# Fitting a helical minibinder to a phasin

A protein surface that mixes oily and polar side chains poses a chemical problem: a binder must shield the oily parts from water without stranding groups that need hydrogen bonds. Here that surface belongs to a phasin from Alphaproteobacteria, and the binder has 72 residues.

Target sequence: MATDKAPFEVPEQMRDFAEKSVDQARKAFDDFMSVTQKAISSAEESATAVQSGAADVQKKSLSFAEEHVDAAFKFAQSMVKAKDVEEMMRLQQDFLRGQMEALGEQARDLSDTAAKAAQEAGKAVKP

Starting binder: MREILRAFLRFMRRLDRTNNRFRRRYRRDGDEEEIIVDWIAAVVENLEDILDDLGDALDDLRRRLRRRRRSR

Here is the predicted structure of the unmutated complex.
Amino acid sequence: MATDKAPFEVPEQMRDFAEKSVDQARKAFDDFMSVTQKAISSAEESATAVQSGAADVQKKSLSFAEEHVDAAFKFAQSMVKAKDVEEMMRLQQDFLRGQMEALGEQARDLSDTAAKAAQEAGKAVKP
Amino acid sequence: MREILRAFLRFMRRLDRTNNRFRRRYRRDGDEEEIIVDWIAAVVENLEDILDDLGDALDDLRRRLRRRRRSR
């Protein structure tokens, strides 16, 4: 059963403005990601073999950035629709926790990738 | 790539400060509608800031990849 609390004239105008602002930012981000992905793909096609390890690190970094930004957009969309402060607190807490966990995993992944690349580059003479 | 992670950590710290500030206001005043409006505005500003930082970092990466083939 739906419960009417009160008219939301002021919050409604701010929610509409916030939604439009988020939509504009999302559109700009999508355009930027499309251009960036095409540039990396073009460079990868022309890359020499020695650049293969560096390209892997760059691809992972871009993928991680995309994950964080996508989560930030979903968080913002949820926040502008939240009906009460308790919901806003929960949404923000869940977002911060998830991002901290992702950063920890990504740091370990990048360290492993960098270590493998250094080992391959430094594989000196082997008897 | 450290620049990207650094920008995101800054964003996370700003969100945490924002949350603590508005939670404290809510317990004191209880003006929920004003708090929601102000909190939403702060989220939008923080989101715009992180997009600018990430955009700059990715644009620099793209420029470096092009320069490898060079020319004009």

None of these binders has been made or assayed; structures and binding effects alike are computed. Each mutant is built from, and compared with, the best design so far.

## p.Tyr26Trp and p.Glu33Pro

Problem: What do a larger ring in binder helix 1 and a proline in helix 2 do?

Solution: The pair is predicted to be harmful. Neither this mutant nor the start has a reliable placement on the target, so contacts cannot say why.

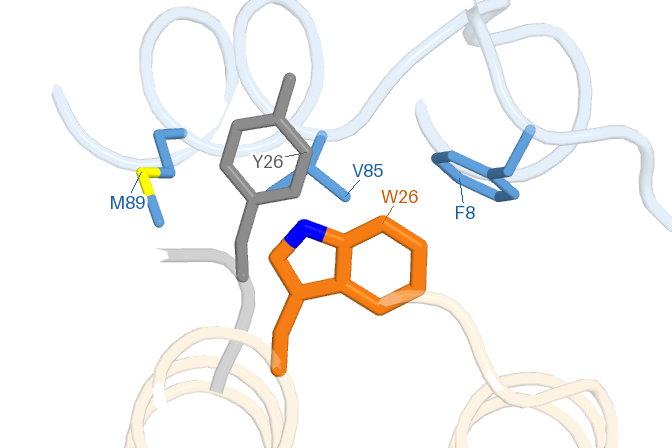
The p.Tyr26Trp change, old side chain gray and new orange, with target Phe8, Val85 and Met89 in blue. Each close-up shows one of several predicted models, with close polar atoms joined by dashes; some don't hold up in repeat predictions, and the text doesn't count them.

## p.Phe11Ile and p.Leu65Ile

Problem: What follows from putting an isoleucine in each helix?

Solution: Computed binding goes down. Isoleucine branches near the backbone and suits helices less than leucine, but with no dependable pose the cause remains open.

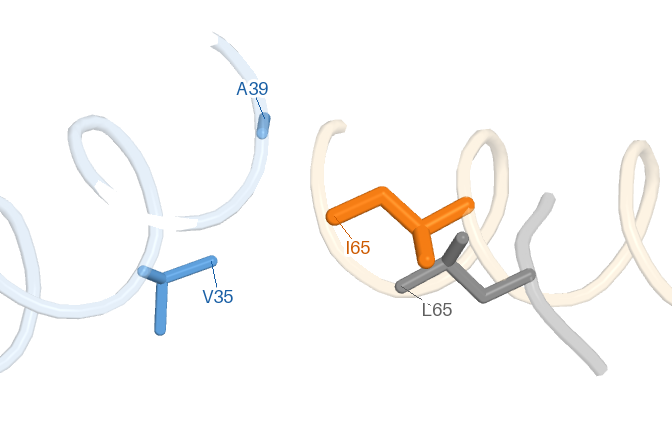
The p.Leu65Ile change with target Val35 and Ala39, the old binder overlaid on the new pose.

## p.Leu65Ile

Problem: How does the helix 2 isoleucine fare alone?

Solution: It is predicted to be harmless, with placement still uncertain. This suggests that the previous loss involves p.Phe11Ile.

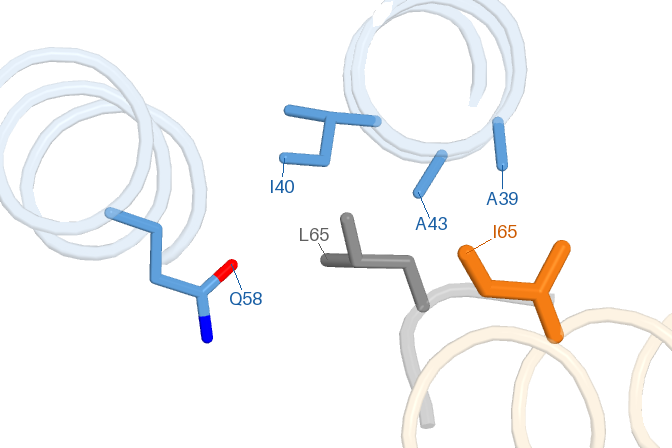
The p.Leu65Ile change with target Ala39, Ile40, Ala43 and Gln58.

## p.Leu5Lys, p.Asn19Leu and p.Glu33Asp

Problem: How do a new charge, a new oily group and a shorter acid combine?

Solution: The predicted effect is negative. No trustworthy complex emerges to explain it.

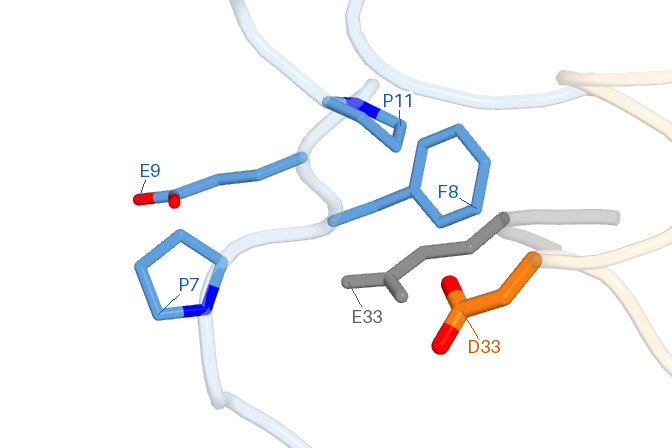
The p.Glu33Asp change with target Pro7, Phe8, Glu9 and Pro11.

## p.Leu58Phe

Problem: Does an aromatic ring at binder position 58 matter?

Solution: Computed binding stays about level, and the binder's position remains unresolved.

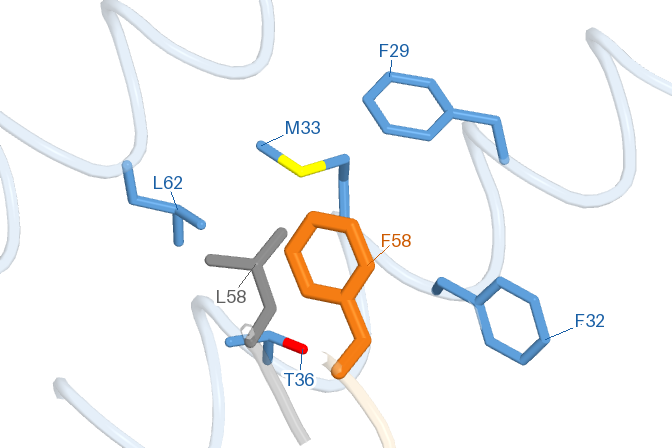
The p.Leu58Phe change with target Phe29, Phe32, Thr36 and Leu62.

## p.Leu47Asp

Problem: What happens when an acid replaces a leucine in helix 2?

Solution: Predicted binding is weaker. Aspartate favors helices poorly and is costly to bury, but no reliable pose supports either explanation. The start remains the best design so far.

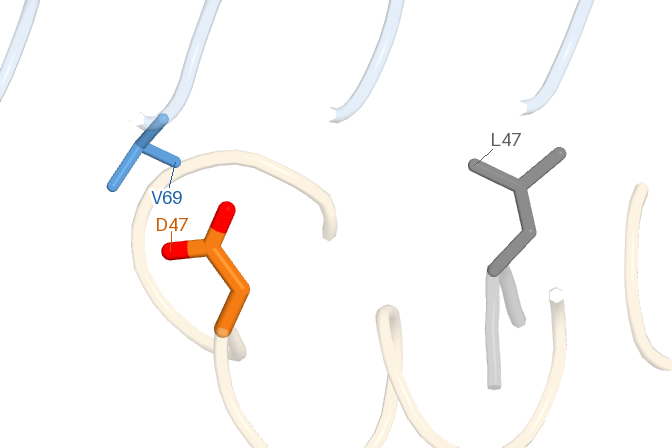
The p.Leu47Asp change with target Val69, the old binder overlaid on the new pose.

## p.Phe8Tyr, p.Asn19Asp and p.Arg69Leu

Problem: What comes of adding a hydroxyl and an acid while trading arginine for leucine?

Solution: The set is predicted to be helpful and is carried forward. The binder now has a well-defined placement. Its Tyr8 lies against target His68 and hydrogen-bonds to target Gln99, Asp19 meets target Gln92, and Leu69 meets target Ser42. Tyrosine's hydroxyl allows a bond that phenylalanine's ring cannot make, though no single change can take the credit.

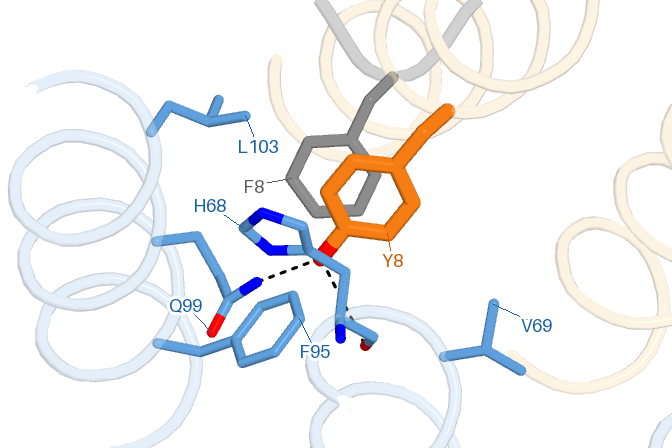
The p.Phe8Tyr change with target His68, Val69, Phe95 and Gln99.

## p.Arg62Glu

Problem: What does reversing the charge at binder position 62 do?

Solution: Predicted binding hardly moves, so arginine stays. Arg62 rests against target Val35, whereas glutamate finds no lasting partner. That contact appears dispensable.

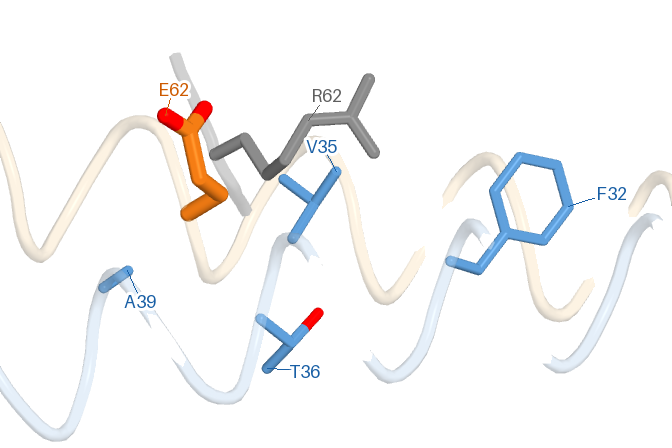
The p.Arg62Glu change with target Phe32, Val35, Thr36 and Ala39.

## p.Val43Pro

Problem: How does proline compare with valine within helix 2?

Solution: The mutant is far less likely to bind, by the model. Val43 sits against target Ala76 and Met79; with proline, the whole placement becomes uncertain. Proline lacks the backbone hydrogen that helical bonding needs, so it probably distorts this contact surface.

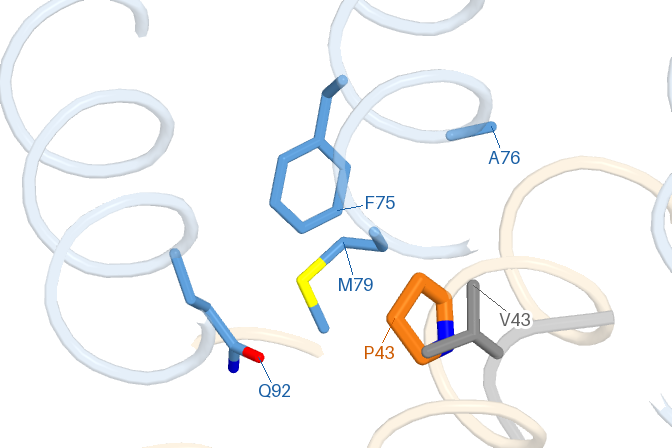
The p.Val43Pro change with target Phe75, Ala76, Met79 and Gln92.

## p.Leu58Phe, revisited

Problem: What does this ring do now that the binder has a defined pose?

Solution: It is again predicted to be harmless, and is not kept. Leu58 touches target Phe32 and Thr36, while phenylalanine touches target Phe29, Phe32 and Leu62. Binder Tyr26 also loses target Met89. Either nonpolar side chain seems to suit this oily patch.

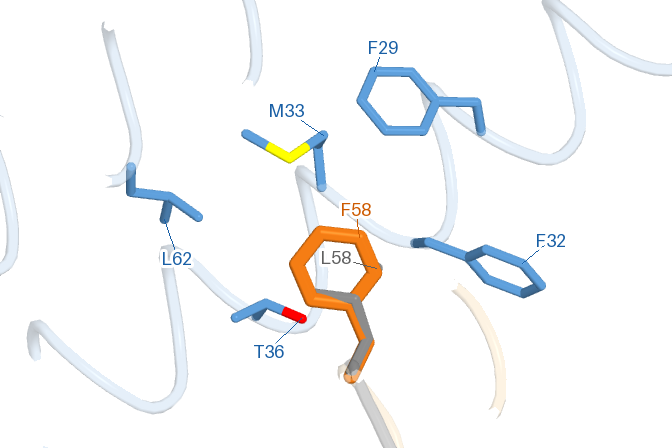
The p.Leu58Phe change with target Phe29, Phe32, Thr36 and Leu62.

## p.Tyr26Leu and p.Leu47Ile

Problem: What if one side chain loses its ring and another moves its branch?

Solution: Computed binding goes down sharply. Binder Tyr26 covers target Val85 and Met89, and Leu47 fits against target Val22 and Phe73, but the mutant has no reliable pose. Both replacements are oily, so shape probably matters at one or both positions.

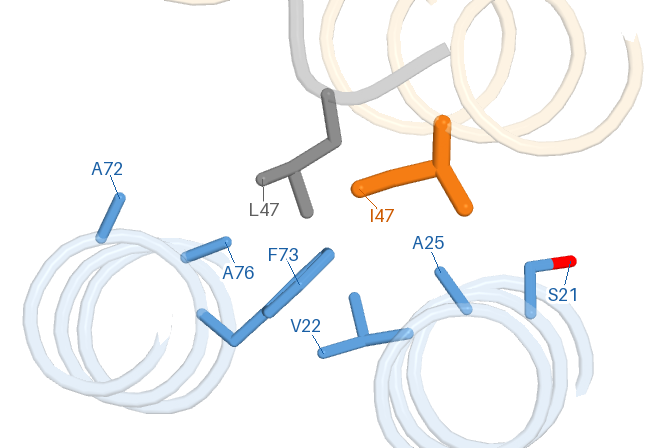
The p.Leu47Ile change with target Val22, Ala25, Ala72 and Phe73.

## p.Leu58Arg and p.Arg62Tyr

Problem: What results when arginine shifts a helical turn and tyrosine takes its old place?

Solution: The predicted effect is negative. Arg58 keeps target Phe32 but loses target Thr36, and Tyr62 lets go of target Val35. Gains elsewhere, including a hydrogen bond from binder Trp39 to target Gln92, do not compensate. A charge in the oily patch is a plausible cause, although it is not tested alone.

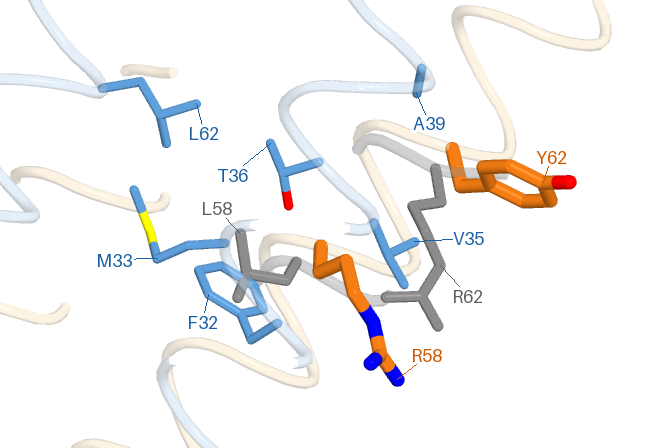
The p.Leu58Arg and p.Arg62Tyr changes with target Phe32, Val35 and Thr36.

## p.Glu32Asn

Problem: How does a shorter, neutral amide compare with this glutamate?

Solution: Predicted binding is about the same, and glutamate stays. Binder Glu32 hydrogen-bonds to the backbone of target Val85 but lies near the like charge of target Asp84. Asparagine only grazes target Val85. Lost repulsion may offset lost bonding, though contacts also shift elsewhere.

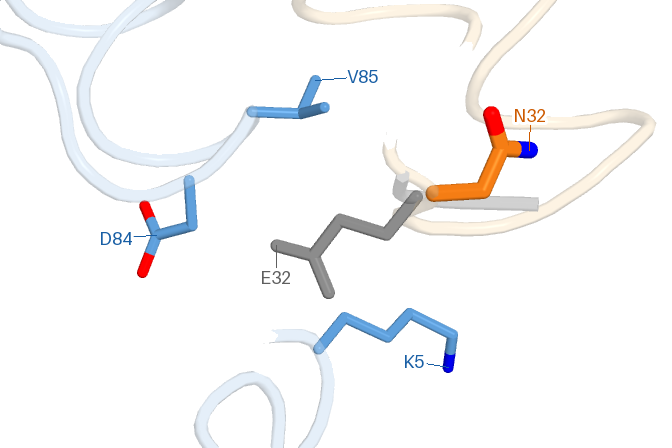
The p.Glu32Asn change with target Lys5, Asp84 and Val85.

## p.Leu51Val

Problem: What does shortening the oily side chain at binder position 51 do?

Solution: Computed binding goes up, and valine is carried forward. Leucine contacts target Ala25 and Phe73; valine contacts target Ala25, Phe29 and Phe32. Binder Leu47 also gains target Ala72. The smaller side chain may let helix 2 settle more snugly among the target's rings.

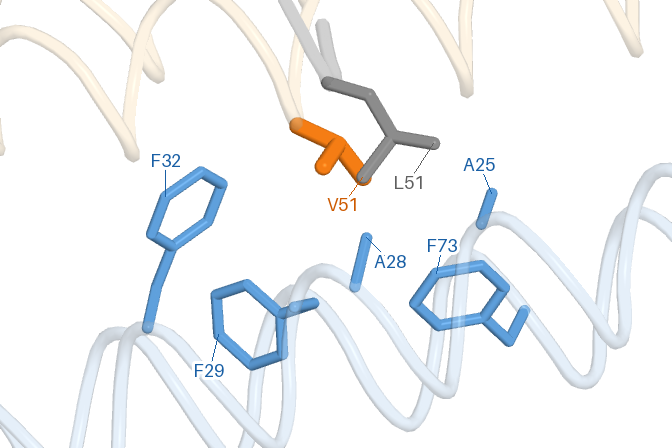
The p.Leu51Val change with target Ala25, Phe29, Phe32 and Phe73.

## p.Phe11Tyr and p.Tyr26Trp

Problem: What happens when two aromatic side chains in helix 1 grow?

Solution: Predicted binding is stronger, and both changes are kept. Tyr11 retains phenylalanine's partners, target Ala72 and Phe95. Tyr26 at this stage touches only target Val85, while Trp26 also reaches target Met89. Elsewhere, binder Leu54 moves from target Phe29 to Phe32, and binder Val51 loses target Ala25. A broad ring against methionine may help, but neither change is isolated, and tryptophan earlier accompanies a predicted loss alongside p.Glu33Pro.

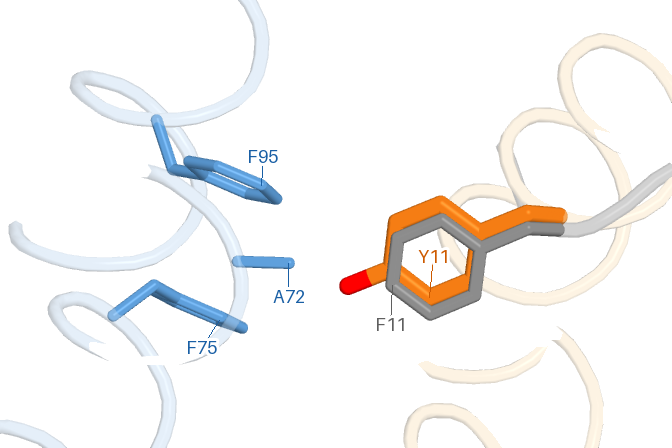
The p.Phe11Tyr change with target Ala72, Phe75 and Phe95.

## p.Leu15Glu, p.Ile40Trp and p.Glu48His

Problem: How do an acid in helix 1 and two rings in helix 2 fare?

Solution: Together they are predicted to be very harmful. Glu15 hydrogen-bonds to target Gln92 but gives up leucine's packing against target Phe75 and Phe95. Trp40 keeps target Met14 and Val80 and adds neighbors including target Met79 and Met88. His48 hydrogen-bonds to target Ser21, while binder Glu32 loses its bond to target Val85. Added contacts need not mean a better fit: burying an acid or crowding the interface could outweigh them.

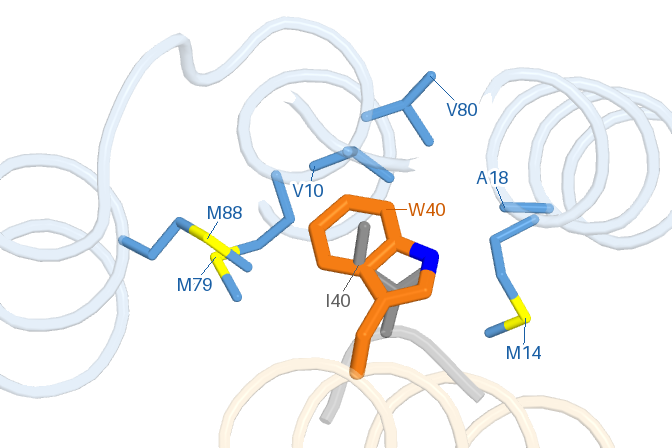
The p.Ile40Trp change with target Met14, Met79, Val80 and Met88.

## p.Ile50Asn

Problem: What does a polar amide do at binder position 50?

Solution: The change is predicted to be harmless, and is not adopted. Isoleucine has no persistent target partner, and asparagine merely brushes target Val69. The position probably lies outside the interface core.

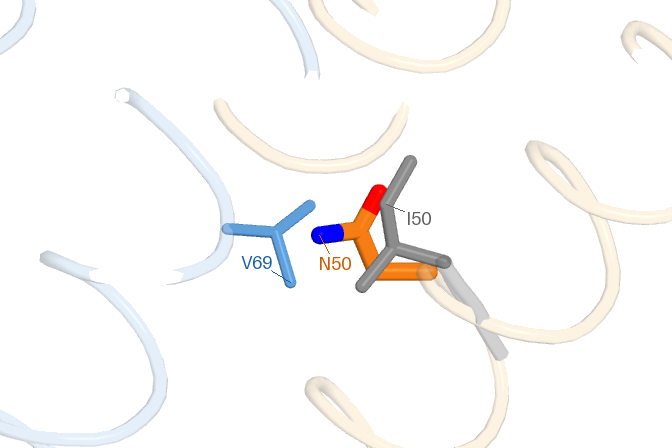
The p.Ile50Asn change with target Val69.

## p.Glu48Ser

Problem: How does a small hydroxyl compare with the acid at binder position 48?

Solution: The mutant is less likely to bind, by the model. Glutamate only skims target Ser21, so serine's lack of contact explains little. Binder Val51 and Leu54 both lose target Phe32, perhaps because serine supports the helix less well.

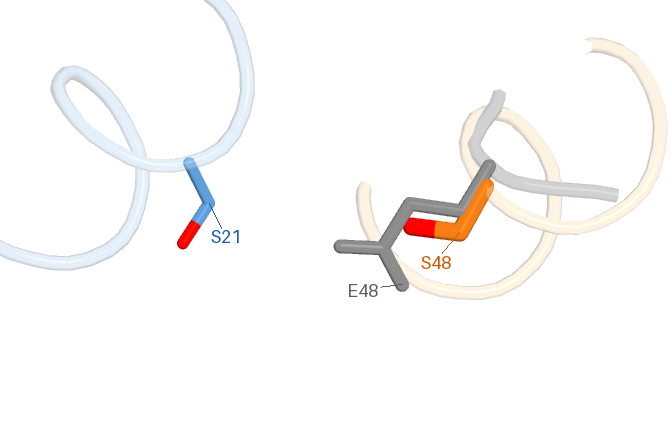
The p.Glu48Ser change with target Ser21.

## p.Ile4Leu and p.Trp39Phe

Problem: What follows from an isomer swap in helix 1 and a smaller ring in helix 2?

Solution: Predicted binding is much weaker. Binder position 4 trades a glancing contact with target Ala65 for one with target Leu62. Trp39 spans target Met79, Met88 and Met89, but phenylalanine misses the last, and binder Glu32 loses its bond to target Val85. The smaller ring is the likelier cause, even with binder Phe22 picking up target Met89, but the changes are not separated.

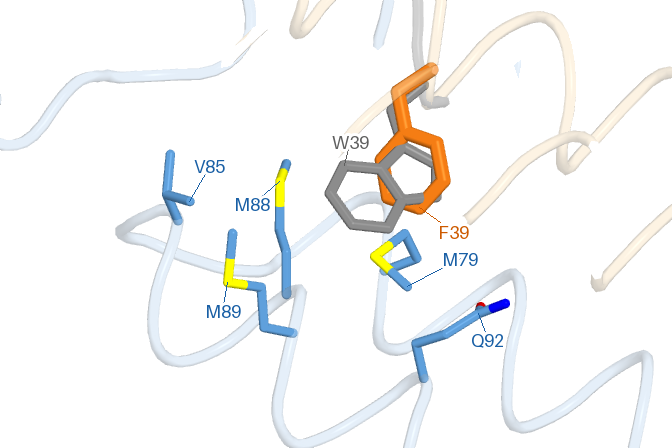
The p.Trp39Phe change with target Met79, Met88 and Met89.

## The resulting design

The best design overall carries p.Phe8Tyr, p.Phe11Tyr, p.Asn19Asp, p.Tyr26Trp, p.Leu51Val and p.Arg69Leu. Its predicted binding is far stronger than the start's, and its interface is modelled with confidence.

Final binder: MREILRAYLRYMRRLDRTDNRFRRRWRRDGDEEEIIVDWIAAVVENLEDIVDDLGDALDDLRRRLRRRLRSR

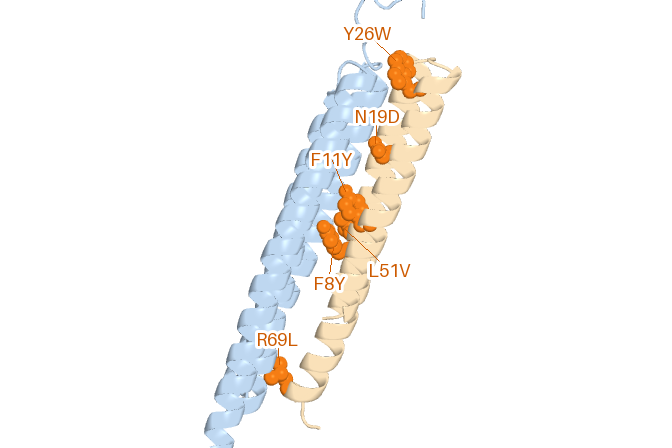
The whole final complex, target pale blue and binder pale orange, with side chains that differ from the start as orange spheres.

## What this target wants

The predictions favor a long nonpolar face with well-matched shapes. On binder helix 2, that means tryptophan at 39 against the target's methionines, valine at 43, leucine at 47, and a compact valine at 51 beside target Phe29 and Phe32. Binder position 58 accepts leucine or phenylalanine.

On helix 1, they favor tyrosines at 8 and 11 against target His68 and Phe95 respectively, leucine at 15 against target Phe75 and Phe95, and tryptophan at 26 over target Val85 and Met89. These preferences, like those at binder positions 39 and 47, rest mainly on grouped changes.

Binder positions 32, 50 and 62 tolerate the polar replacements tried singly, whereas glutamate at 48 is preferred to serine. The predictions argue against proline in helix 2, smaller rings or none at binder positions 26 and 39, and charges in place of the binder's leucines at 15, 47 and 58.